Shaping a nanobody interface on an OB-fold protein from Pseudonocardia

The site on this target, an OB-fold domain-containing protein from Pseudonocardia, posed a problem of mixed chemistry. Aromatic and aliphatic side chains lay among charged ones, across both strands and loops. A binder had to cover the nonpolar surface without stranding the polar groups beside it, which give up water when an interface closes and need new partners in return.

Target sequence: MSATTAPDSGPWLPDITWPILEAFWAAAREGRLVFPRCTACGRYQWYPQAMCPACRAMAFEWDEVRREGYVFSHTTLRRSFVPGEDGEQARHIVLVKFVHVPGVTLVTNVRGDMAPRVDLRARIAFDQVAPGVSLPVSELFED

Starting nanobody (VHH) sequence: DVQLVESGGGLVQPGGSLRLSCAASESTFSNYPMAWYRQGPGEQRELVAVILLAGGTYYADSVKGRFTISRDNAKNMVYLLMSNLRPEDTAVYYCNRQEEGPWGQGTQVTVSS

Co-folded model of the target and the binder:
């Protein structure tokens, strides 16, 4: 579903304009990575909920965090070749964690050709996939 | 329930060394990144070092090159070797699974001439 055709009013349909996520998407449009932190206990939460699951407080702040994390887990999807194309095409998906943002796991595609490996460094970047819609992706690199 | 017990702290002269130990009770210890934190008087607890699942490490800039984190998954132990200690390293040191509490009692490190 793309932002240009998504039904805005369907409560169970995905929509990038959901109010709870607005801070995330607004920051993503500026290339900034933000996560919500409970102001009572300091725990970060992803995916956000109205109530902190650890201490049940309902007050959060959205902190800009460093965009460098590490590969916690990964998988590779391989596709059948389209006739007339060279080579095998693979798509990597990584679960990225952040040493400064405990408790958060971000799932992204990998930008570029480096194959994922557990503990490999990941820099979060943002790909504009539609007007006003930027999705997180990971650029992998060695220390 | 998991308990984390820190030990190895003490009083040391500037330039000295200490080795901190963290013993985890029973857990799937190897399934978690493990970290050392420290908290000075009147300060927020700060991250010092992390050891990741496949042995990758992270260090705060203030300790990089002086501290070394390591783990022994068979013994459920995490270590912090601290070298070239400075007065600003004075703090209570805690280990944790790089999540949230509960925290242990910590181990006091005091660097003073």
């Amino acid at each position: 579903m793309s932002a240009t055709t998504a039904p805005d009013s369907g409560p169970w349909l995905p929509d990038i304009t959901w109010p709870i996520l607005e801070a995330f998407w607004a920051a993503a449009r500026e290339g900034r990575l933000v996560f919500p932190r409970c102001t009572a206990c300091g725990r970060y939460q992803w995916y956000p909920q109205a109530m902190c699951p650890a201490c049940r407080a309902m007050a959060f702040e959205w902190d800009e965090v460093r965009r460098e994390g590490y590969v916690f887990s990964h998988t590779t999807l391989r596709r059948s070749f389209v006739p007339g194309e060279d080579g095998e095409q693979a798509r990597h998906i990584v679960l990225v964690k952040f040493v400064h943002v405990p408790g958060v796991t971000l799932v992204t595609n990998v930008r570029g050709d480096m194959a994922p490996r557990v503990d490999l460094r990941a820099r979060i970047a943002f790909d504009q996939v539609a007007p006003g819609v930027s999705l997180p992706v990971s650029e992998l690199f060695e220390d | 329930d998991v308990q984390l017990v820190e030990s190895g702290g003490g009083l040391v002269q500037p330039g000295g060394s200490l080795r901190l130990s963290c013993a985890a009770s029973e857990s799937t210890f190897s399934n978690y990144p493990m970290a050392w934190y420290r908290q000075g008087p009147g300060e927020q607890r700060e991250l010092v070092a992390v050891i990741l699942l496949a042995g990758g490490t992270y260090y705060a800039d203030s300790v990089k090159g002086r501290f070394t984190i390591s783990r022994d998954n068979a013994k459920n132990m995490v270590y912090l070797l601290m070298s070239n200690l400075r007065p600003e390293d004075t703090a209570v040191y805690y280990c944790n699974r790089q999540e949230e509490g509960p925290w242990g009692q910590g181990t006091q490190v005091t660097v003073s001439s």

Residues are numbered sequentially along each chain, not by an antibody scheme. Every structure and every effect on binding described here came from computation, not experiment.

At the start, the nanobody's CDR2 lay against the target's Tyr70, Phe72, Val99, His100 and Asp119, while CDR3 reached the target's Val99 and Arg43. Each variant was made from, and compared with, the best design up to that point, called the working design.

1. The first variant, L52G/Y58F, carried two replacements in CDR2. Leu52 had rested against the target's Tyr70 and Asp119, and Tyr58 had touched the target's Val99 and His100, hydrogen bonding to the latter. Predicted binding was stronger, and this became the working design. Gly52 only grazed Asp119, while Phe58 left His100 and lay against Tyr70, Val99, Asp119 and Arg121. The binder's Pro33, in CDR1, now reached the target's Tyr70 and Lys97, and its Val50 moved from Val99 to Tyr70, although its Glu100 lost a salt bridge to the target's Arg43. The interface appeared to have reseated around Tyr70, but this variant alone could not apportion the credit between the replacements.

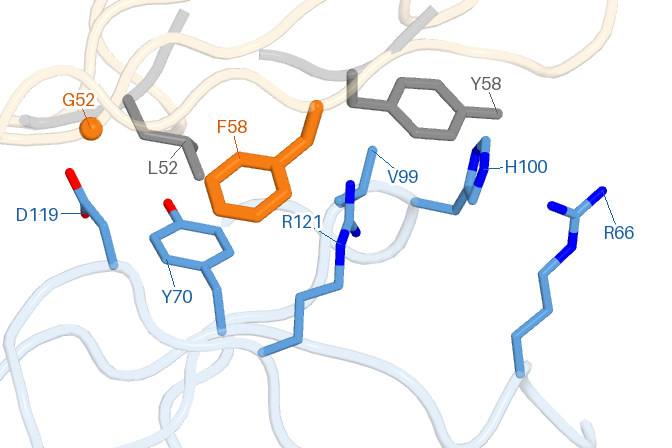
L52G/Y58F is shown with the target's Tyr70, Val99, His100, Asp119 and Arg121, with old side chains in gray, new ones in orange and target residues in blue. Only one of the repeated predictions is pictured each time, with dashes for its possible hydrogen bonds; a bond that most other predictions lack is treated as absent in the text.

2. A54K replaced a small CDR2 residue that touched the target's Val118 and Asp119 and hydrogen bonded to Asp119 through its backbone. The modelled interaction got stronger, and Lys54 was carried forward. It kept the backbone bond and the contact with Val118, but no longer packed against Asp119. A positive charge near an aspartate may have helped at a distance, yet no salt bridge appeared, and the contacts did not explain the gain.

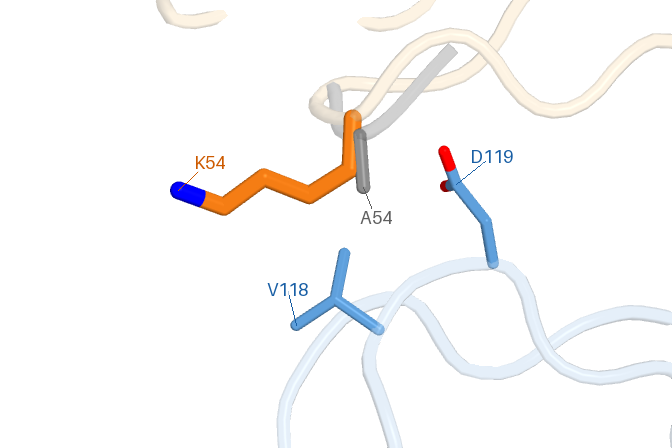
A54K is shown beside the target's Val118 and Asp119.

3. F58Y restored the hydroxyl to the CDR2 ring that lay against the target's Tyr70, Val99, Asp119 and Arg121. Predicted binding was essentially unchanged, so the working design kept Phe58. Tyr58 retained the contacts with Tyr70, Val99 and Arg121 and formed a hydrogen bond to the backbone of Asp119. That bond may only have repaid the cost of taking the hydroxyl out of water. Since either ring served, the gain in the first variant now seemed more likely to have come from Gly52.

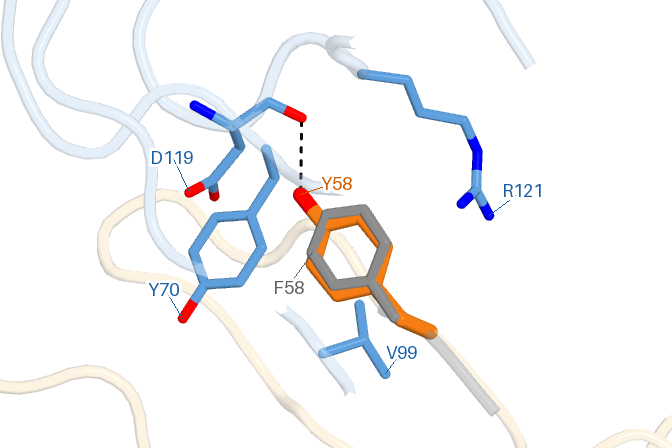
F58Y is shown among the target's Tyr70, Val99, Asp119 and Arg121.

4. F58Y/Q98N combined the same ring replacement with a shorter amide in CDR3. Phe58 had its contacts around the target's Tyr70 and Val99. The binder's Gln98 both touched and hydrogen bonded to Tyr70, bonded to the backbone of the target's Phe98 and Val99, and made a backbone-to-backbone bond with Gly103. Predicted binding was far weaker, and the variant was dropped. It could not be placed reliably on the target, so there were no new contacts to read. Because F58Y alone had been neutral, Asn98 was the likely cause: one methylene shorter than glutamine, it probably could not reach the same partners.

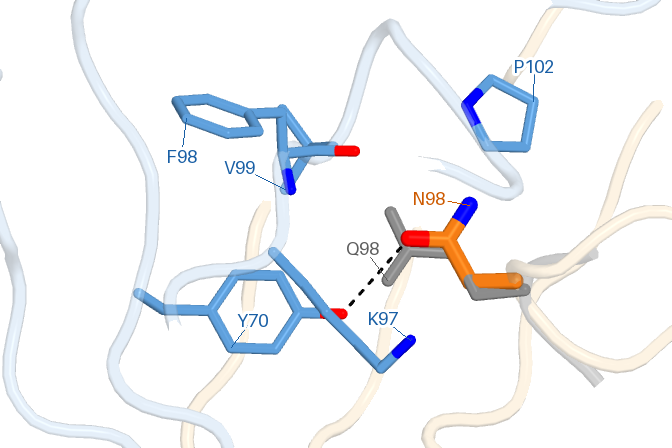
The Q98N replacement is shown with the target's Tyr70, Lys97, Phe98, Val99 and Pro102.

5. G52L returned leucine to the CDR2 position where glycine made only a glancing contact with the target's Asp119. The modelled interaction got much weaker, and Gly52 stayed. Leu52 again lay against Tyr70 and Asp119, and the binder's Gln98 gained a contact with the target's Val99, but the binder's Pro33 lost its hold on Tyr70, Phe72 and Lys97. The leucine seemed to act as a wedge, making contacts of its own while holding CDR1 off the surface. This single replacement isolated the value of glycine at position 52.

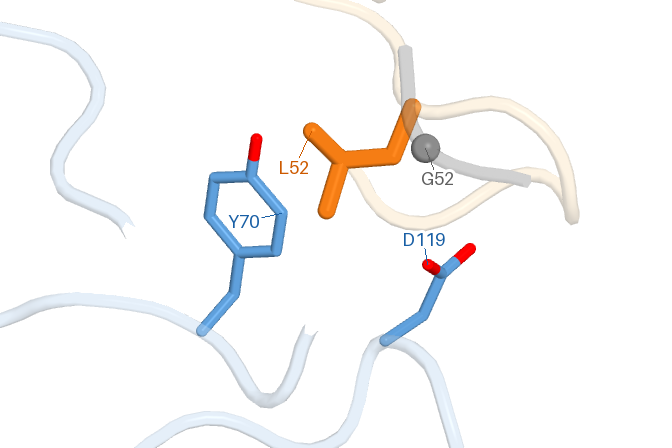
G52L is shown next to the target's Tyr70 and Asp119.

6. In K54L/F58Q, one CDR2 position lost its charge and another its ring. Lys54 had touched the target's Val118 and bonded to Asp119 through its backbone, while Phe58 had covered Tyr70, Val99, Asp119 and Arg121. The result was far weaker predicted binding, with no dependable model of the complex, and neither replacement was kept. A flexible, polar glutamine would be a poor substitute for a flat ring against Tyr70 and Val99, but the loss of the lysine could also have contributed.

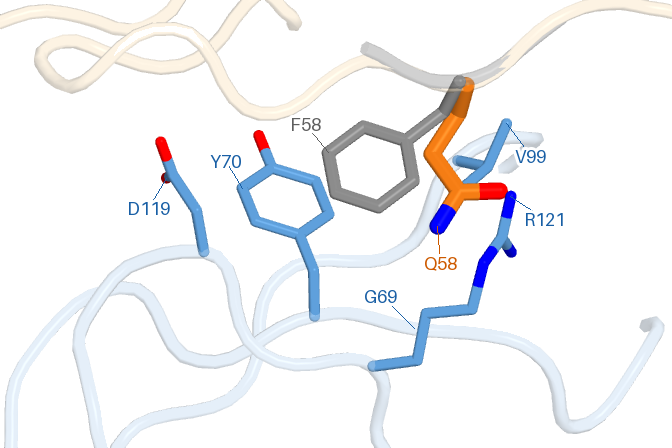
F58Q is shown near the target's Tyr70, Val99, Asp119 and Arg121, with the variant laid onto the earlier design's pose.

7. F58Q/E99S again exchanged the ring that covered the target's Tyr70 and Val99, this time together with the binder's Glu99, a CDR3 residue that just brushed the target's Pro102 and Gly103. The modelled interaction became much weaker, and the working design stood. The position of the nanobody was again too uncertain to interpret. Glutamine at 58 was common to this variant and the previous one, which made it the natural suspect, but it was never tried alone, and removing the charge at 99 may have mattered too.

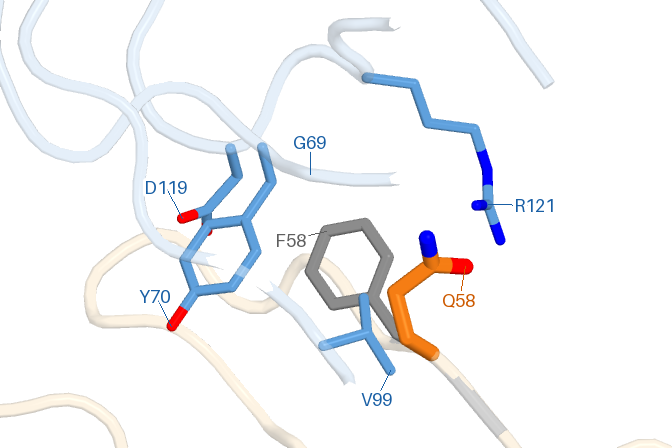
F58Q is shown with the variant superposed on the earlier design's pose, beside the target's Gly69, Tyr70, Val99, Asp119 and Arg121.

8. K54R/F58Y made two conservative replacements in CDR2, at the lysine beside the target's Val118 and Asp119 and at the ring over Tyr70 and Val99. Predicted binding stayed about level, and Lys54 and Phe58 were retained. Arg54 reproduced the lysine's contact with Val118 and its backbone bond to Asp119, and Tyr58 again bonded to the backbone of Asp119. With F58Y already neutral by itself, the two long, basic side chains appeared interchangeable at position 54.

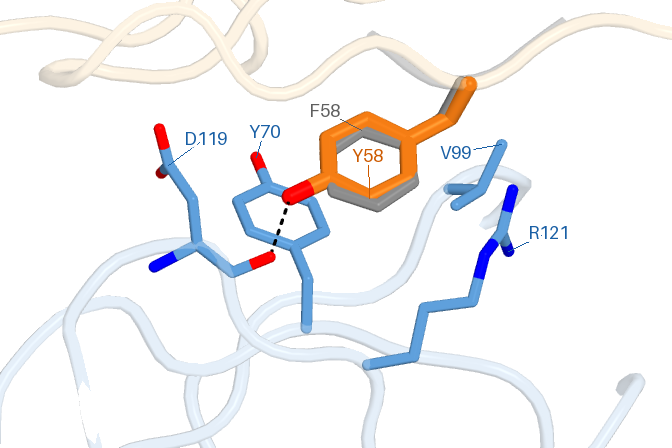
The F58Y replacement is shown against the target's Tyr70, Val99, Asp119 and Arg121.

9. E99D shortened the acidic CDR3 side chain that lightly touched the target's Pro102 and Gly103. There was no appreciable change in predicted binding, and Glu99 remained. Asp99 made only faint contacts, with the target's Arg43, Lys97 and Gly103. Its neighbours loosened somewhat: the binder's Gln98 lost its packing against Tyr70 and its backbone bond to Gly103, and Glu100 no longer packed against Arg43. Those contacts were apparently dispensable or compensated, and the length of the acid seemed to matter little.

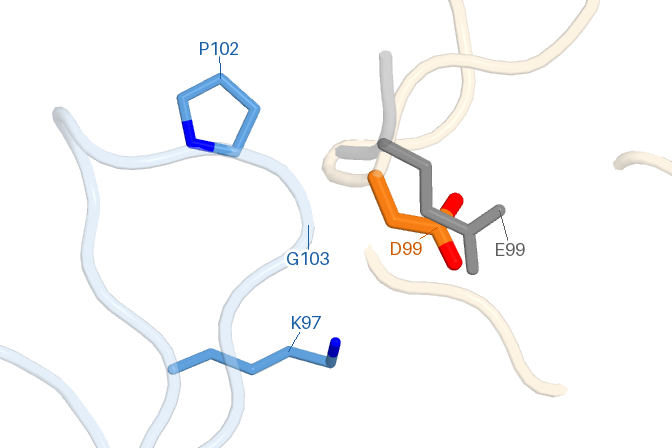
E99D is shown with the target's Lys97, Pro102 and Gly103.

10. G56N added a side chain to a CDR2 glycine whose backbone hydrogen bonded to the target's Asp119. Predicted binding became far weaker, so Gly56 was kept. No trustworthy placement emerged for the variant. The backbone of binder residues 53 to 56 had formed a cradle for Asp119, and glycine may have supplied either the conformation or the clearance that this required. Asparagine often substitutes for glycine in turns, which makes crowding a plausible explanation, though an unconfirmed one.

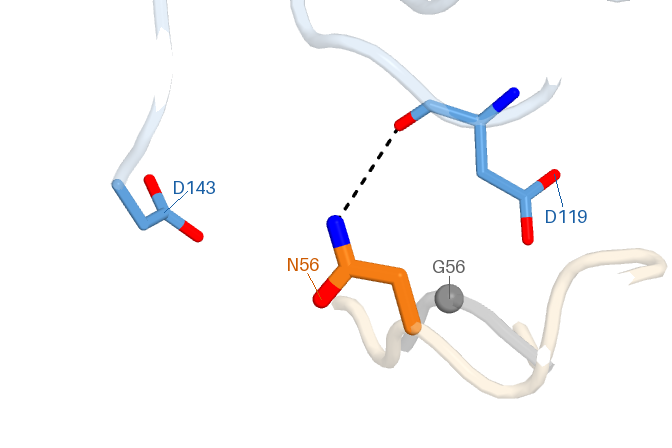
G56N is shown with the target's Asp119 and Asp143.

11. E100M removed the charge from a CDR3 residue that lay against the target's Arg43 and Pro102 and bonded to Arg43 through its backbone. The modelled interaction was about as strong as before, and the replacement was not adopted. Met100 made the same contacts, while elsewhere the binder's Phe58 lost touch with Asp119. Glu100 had already lost its salt bridge in the first variant, so the position probably contributed through its backbone and the aliphatic part of its side chain, both of which methionine could provide.

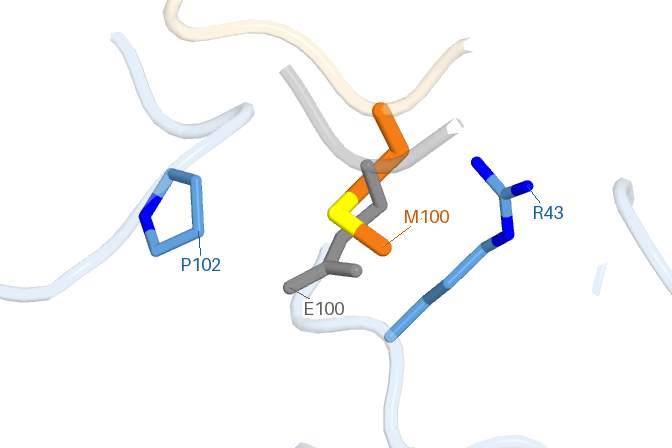
E100M is shown alongside the target's Arg43 and Pro102.

12. E99R reversed the charge of the binder's Glu99, which had only slight contact with the target's Pro102 and Gly103. The modelled interaction got far weaker, the complex could not be modelled with confidence, and Glu99 stayed. Such sparse contacts did not account for so large a loss. However, aspartate here had been tolerated and had come near the target's Arg43 and Lys97, so an arginine may have been repelled by those positive charges, or may simply have been too large.

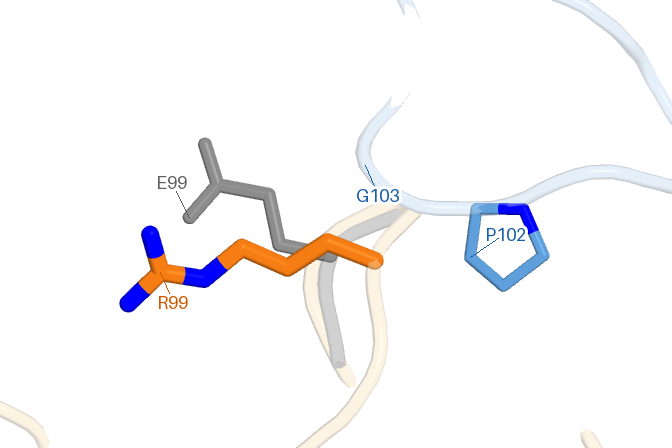
E99R is shown near the target's Pro102 and Gly103, with the variant laid onto the earlier design's pose.

13. G55R put a long, basic side chain on another CDR2 glycine that bonded to the target's Asp119 through its backbone. Predicted binding hardly moved, and the working design kept Gly55. Arg55 preserved the backbone bond and added no contact, so its side chain probably pointed into solvent. Adjacent glycines with the same partner thus behaved very differently: position 55 accepted arginine, whereas position 56 had not accepted the smaller asparagine.

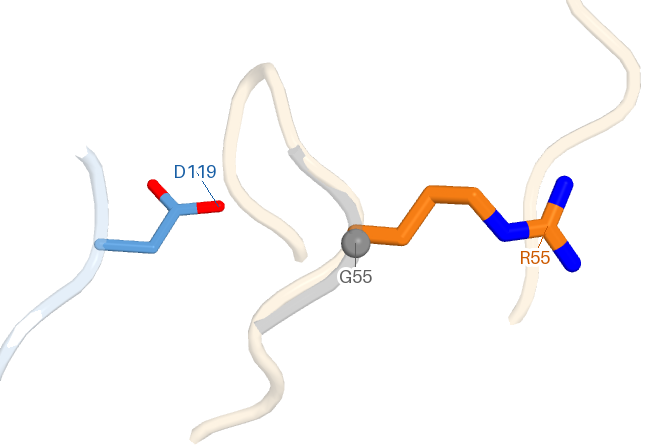
G55R is shown beside the target's Asp119.

14. Q98H replaced the CDR3 glutamine that touched the target's Tyr70 and hydrogen bonded to it, to the backbone of Phe98 and Val99, and, through its own backbone, to Gly103. Predicted binding was stronger, and His98 entered the working design. The histidine gave up the Gly103 bond but kept those to Tyr70, Phe98 and Val99, and it now lay against Val99 and Pro102 as well as Tyr70. An imidazole can place a nitrogen about as far out as glutamine does, farther than asparagine can. It probably preserved the polar network while offering a flat, more rigid surface to its nonpolar neighbours.

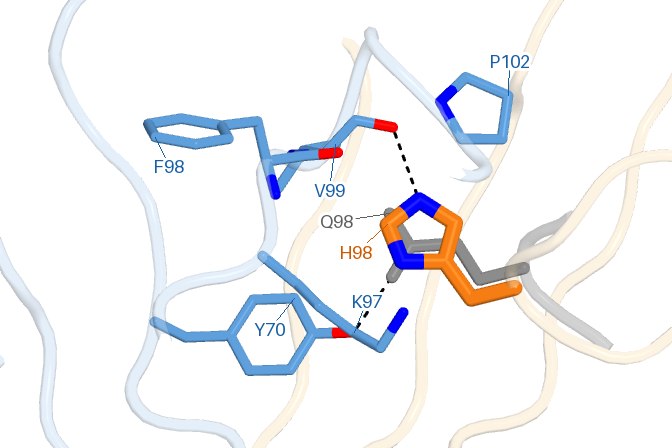
Q98H is shown among the target's Tyr70, Lys97, Phe98, Val99 and Pro102.

15. L53P replaced a CDR2 leucine that touched the target's Phe72 and Val118 and bonded to Asp119 through its backbone. The modelled interaction got weaker, and Leu53 was retained. Pro53 kept only the contact with Val118. The binder's Lys54 gained a contact with Asp119, and His98 gained a contact and a backbone bond with the target's Lys97, but these did not make up the difference. Proline has no backbone NH to donate and less reach than leucine, which probably explained the loss of both the Asp119 bond and the Phe72 contact.

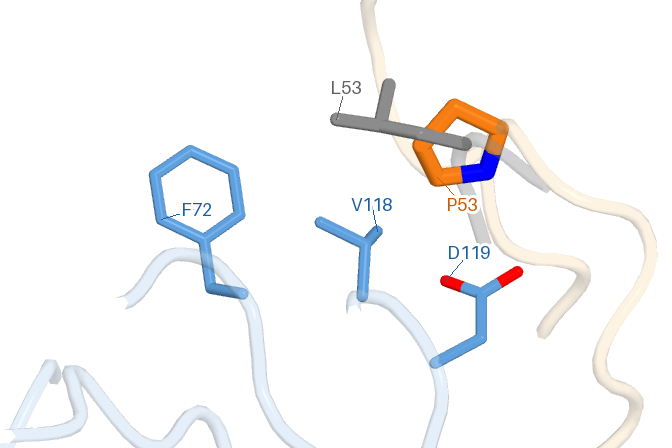
L53P is shown with the target's Phe72, Val118 and Asp119.

The best design overall was variant 14, which carried L52G/A54K/Y58F/Q98H. Its predicted binding was far stronger than that of the starting nanobody, and its interface was modelled with confidence.

Final sequence: DVQLVESGGGLVQPGGSLRLSCAASESTFSNYPMAWYRQGPGEQRELVAVIGLKGGTFYADSVKGRFTISRDNAKNMVYLLMSNLRPEDTAVYYCNRHEEGPWGQGTQVTVSS

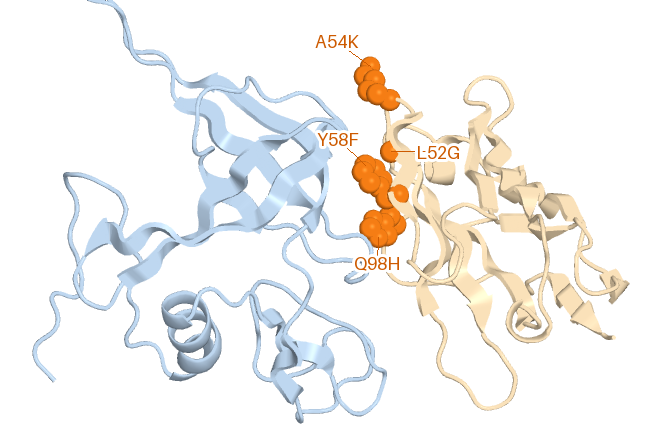
The whole final complex is shown with the target in pale blue, the binder in pale orange and the side chains that differ from the start as orange spheres.

Taken together, the predictions favored a binder that closed tightly around the target's Tyr70 and Val99. The binder's Pro33, Val50, Phe58 and His98 all met Tyr70, and the last three joined framework Leu47 against Val99. Glycine was favored at 52, apparently because it let Pro33 reach the surface. Position 58 did well with either phenylalanine or tyrosine, and position 98 did best with histidine, which combined packing with hydrogen bonds to Tyr70 and the target's backbone.

The other anchor was the target's Asp119, held by the backbone of binder residues 53 to 56. Here the predictions favored leucine at 53, reaching Phe72 and Val118, a long basic residue at 54 and glycine at 56. At the margins, the binder's Thr57 bonded through its backbone to the target's Arg121 and its Asp61 paired with Arg66, though neither was varied. Either acid suited binder position 99, while 55 tolerated arginine and 100 tolerated methionine. The predictions argued against leucine at 52, proline at 53, asparagine at 56 and arginine at 99. On the less direct evidence of paired replacements, they also argued against asparagine at 98 and against giving up the aromatic ring at 58.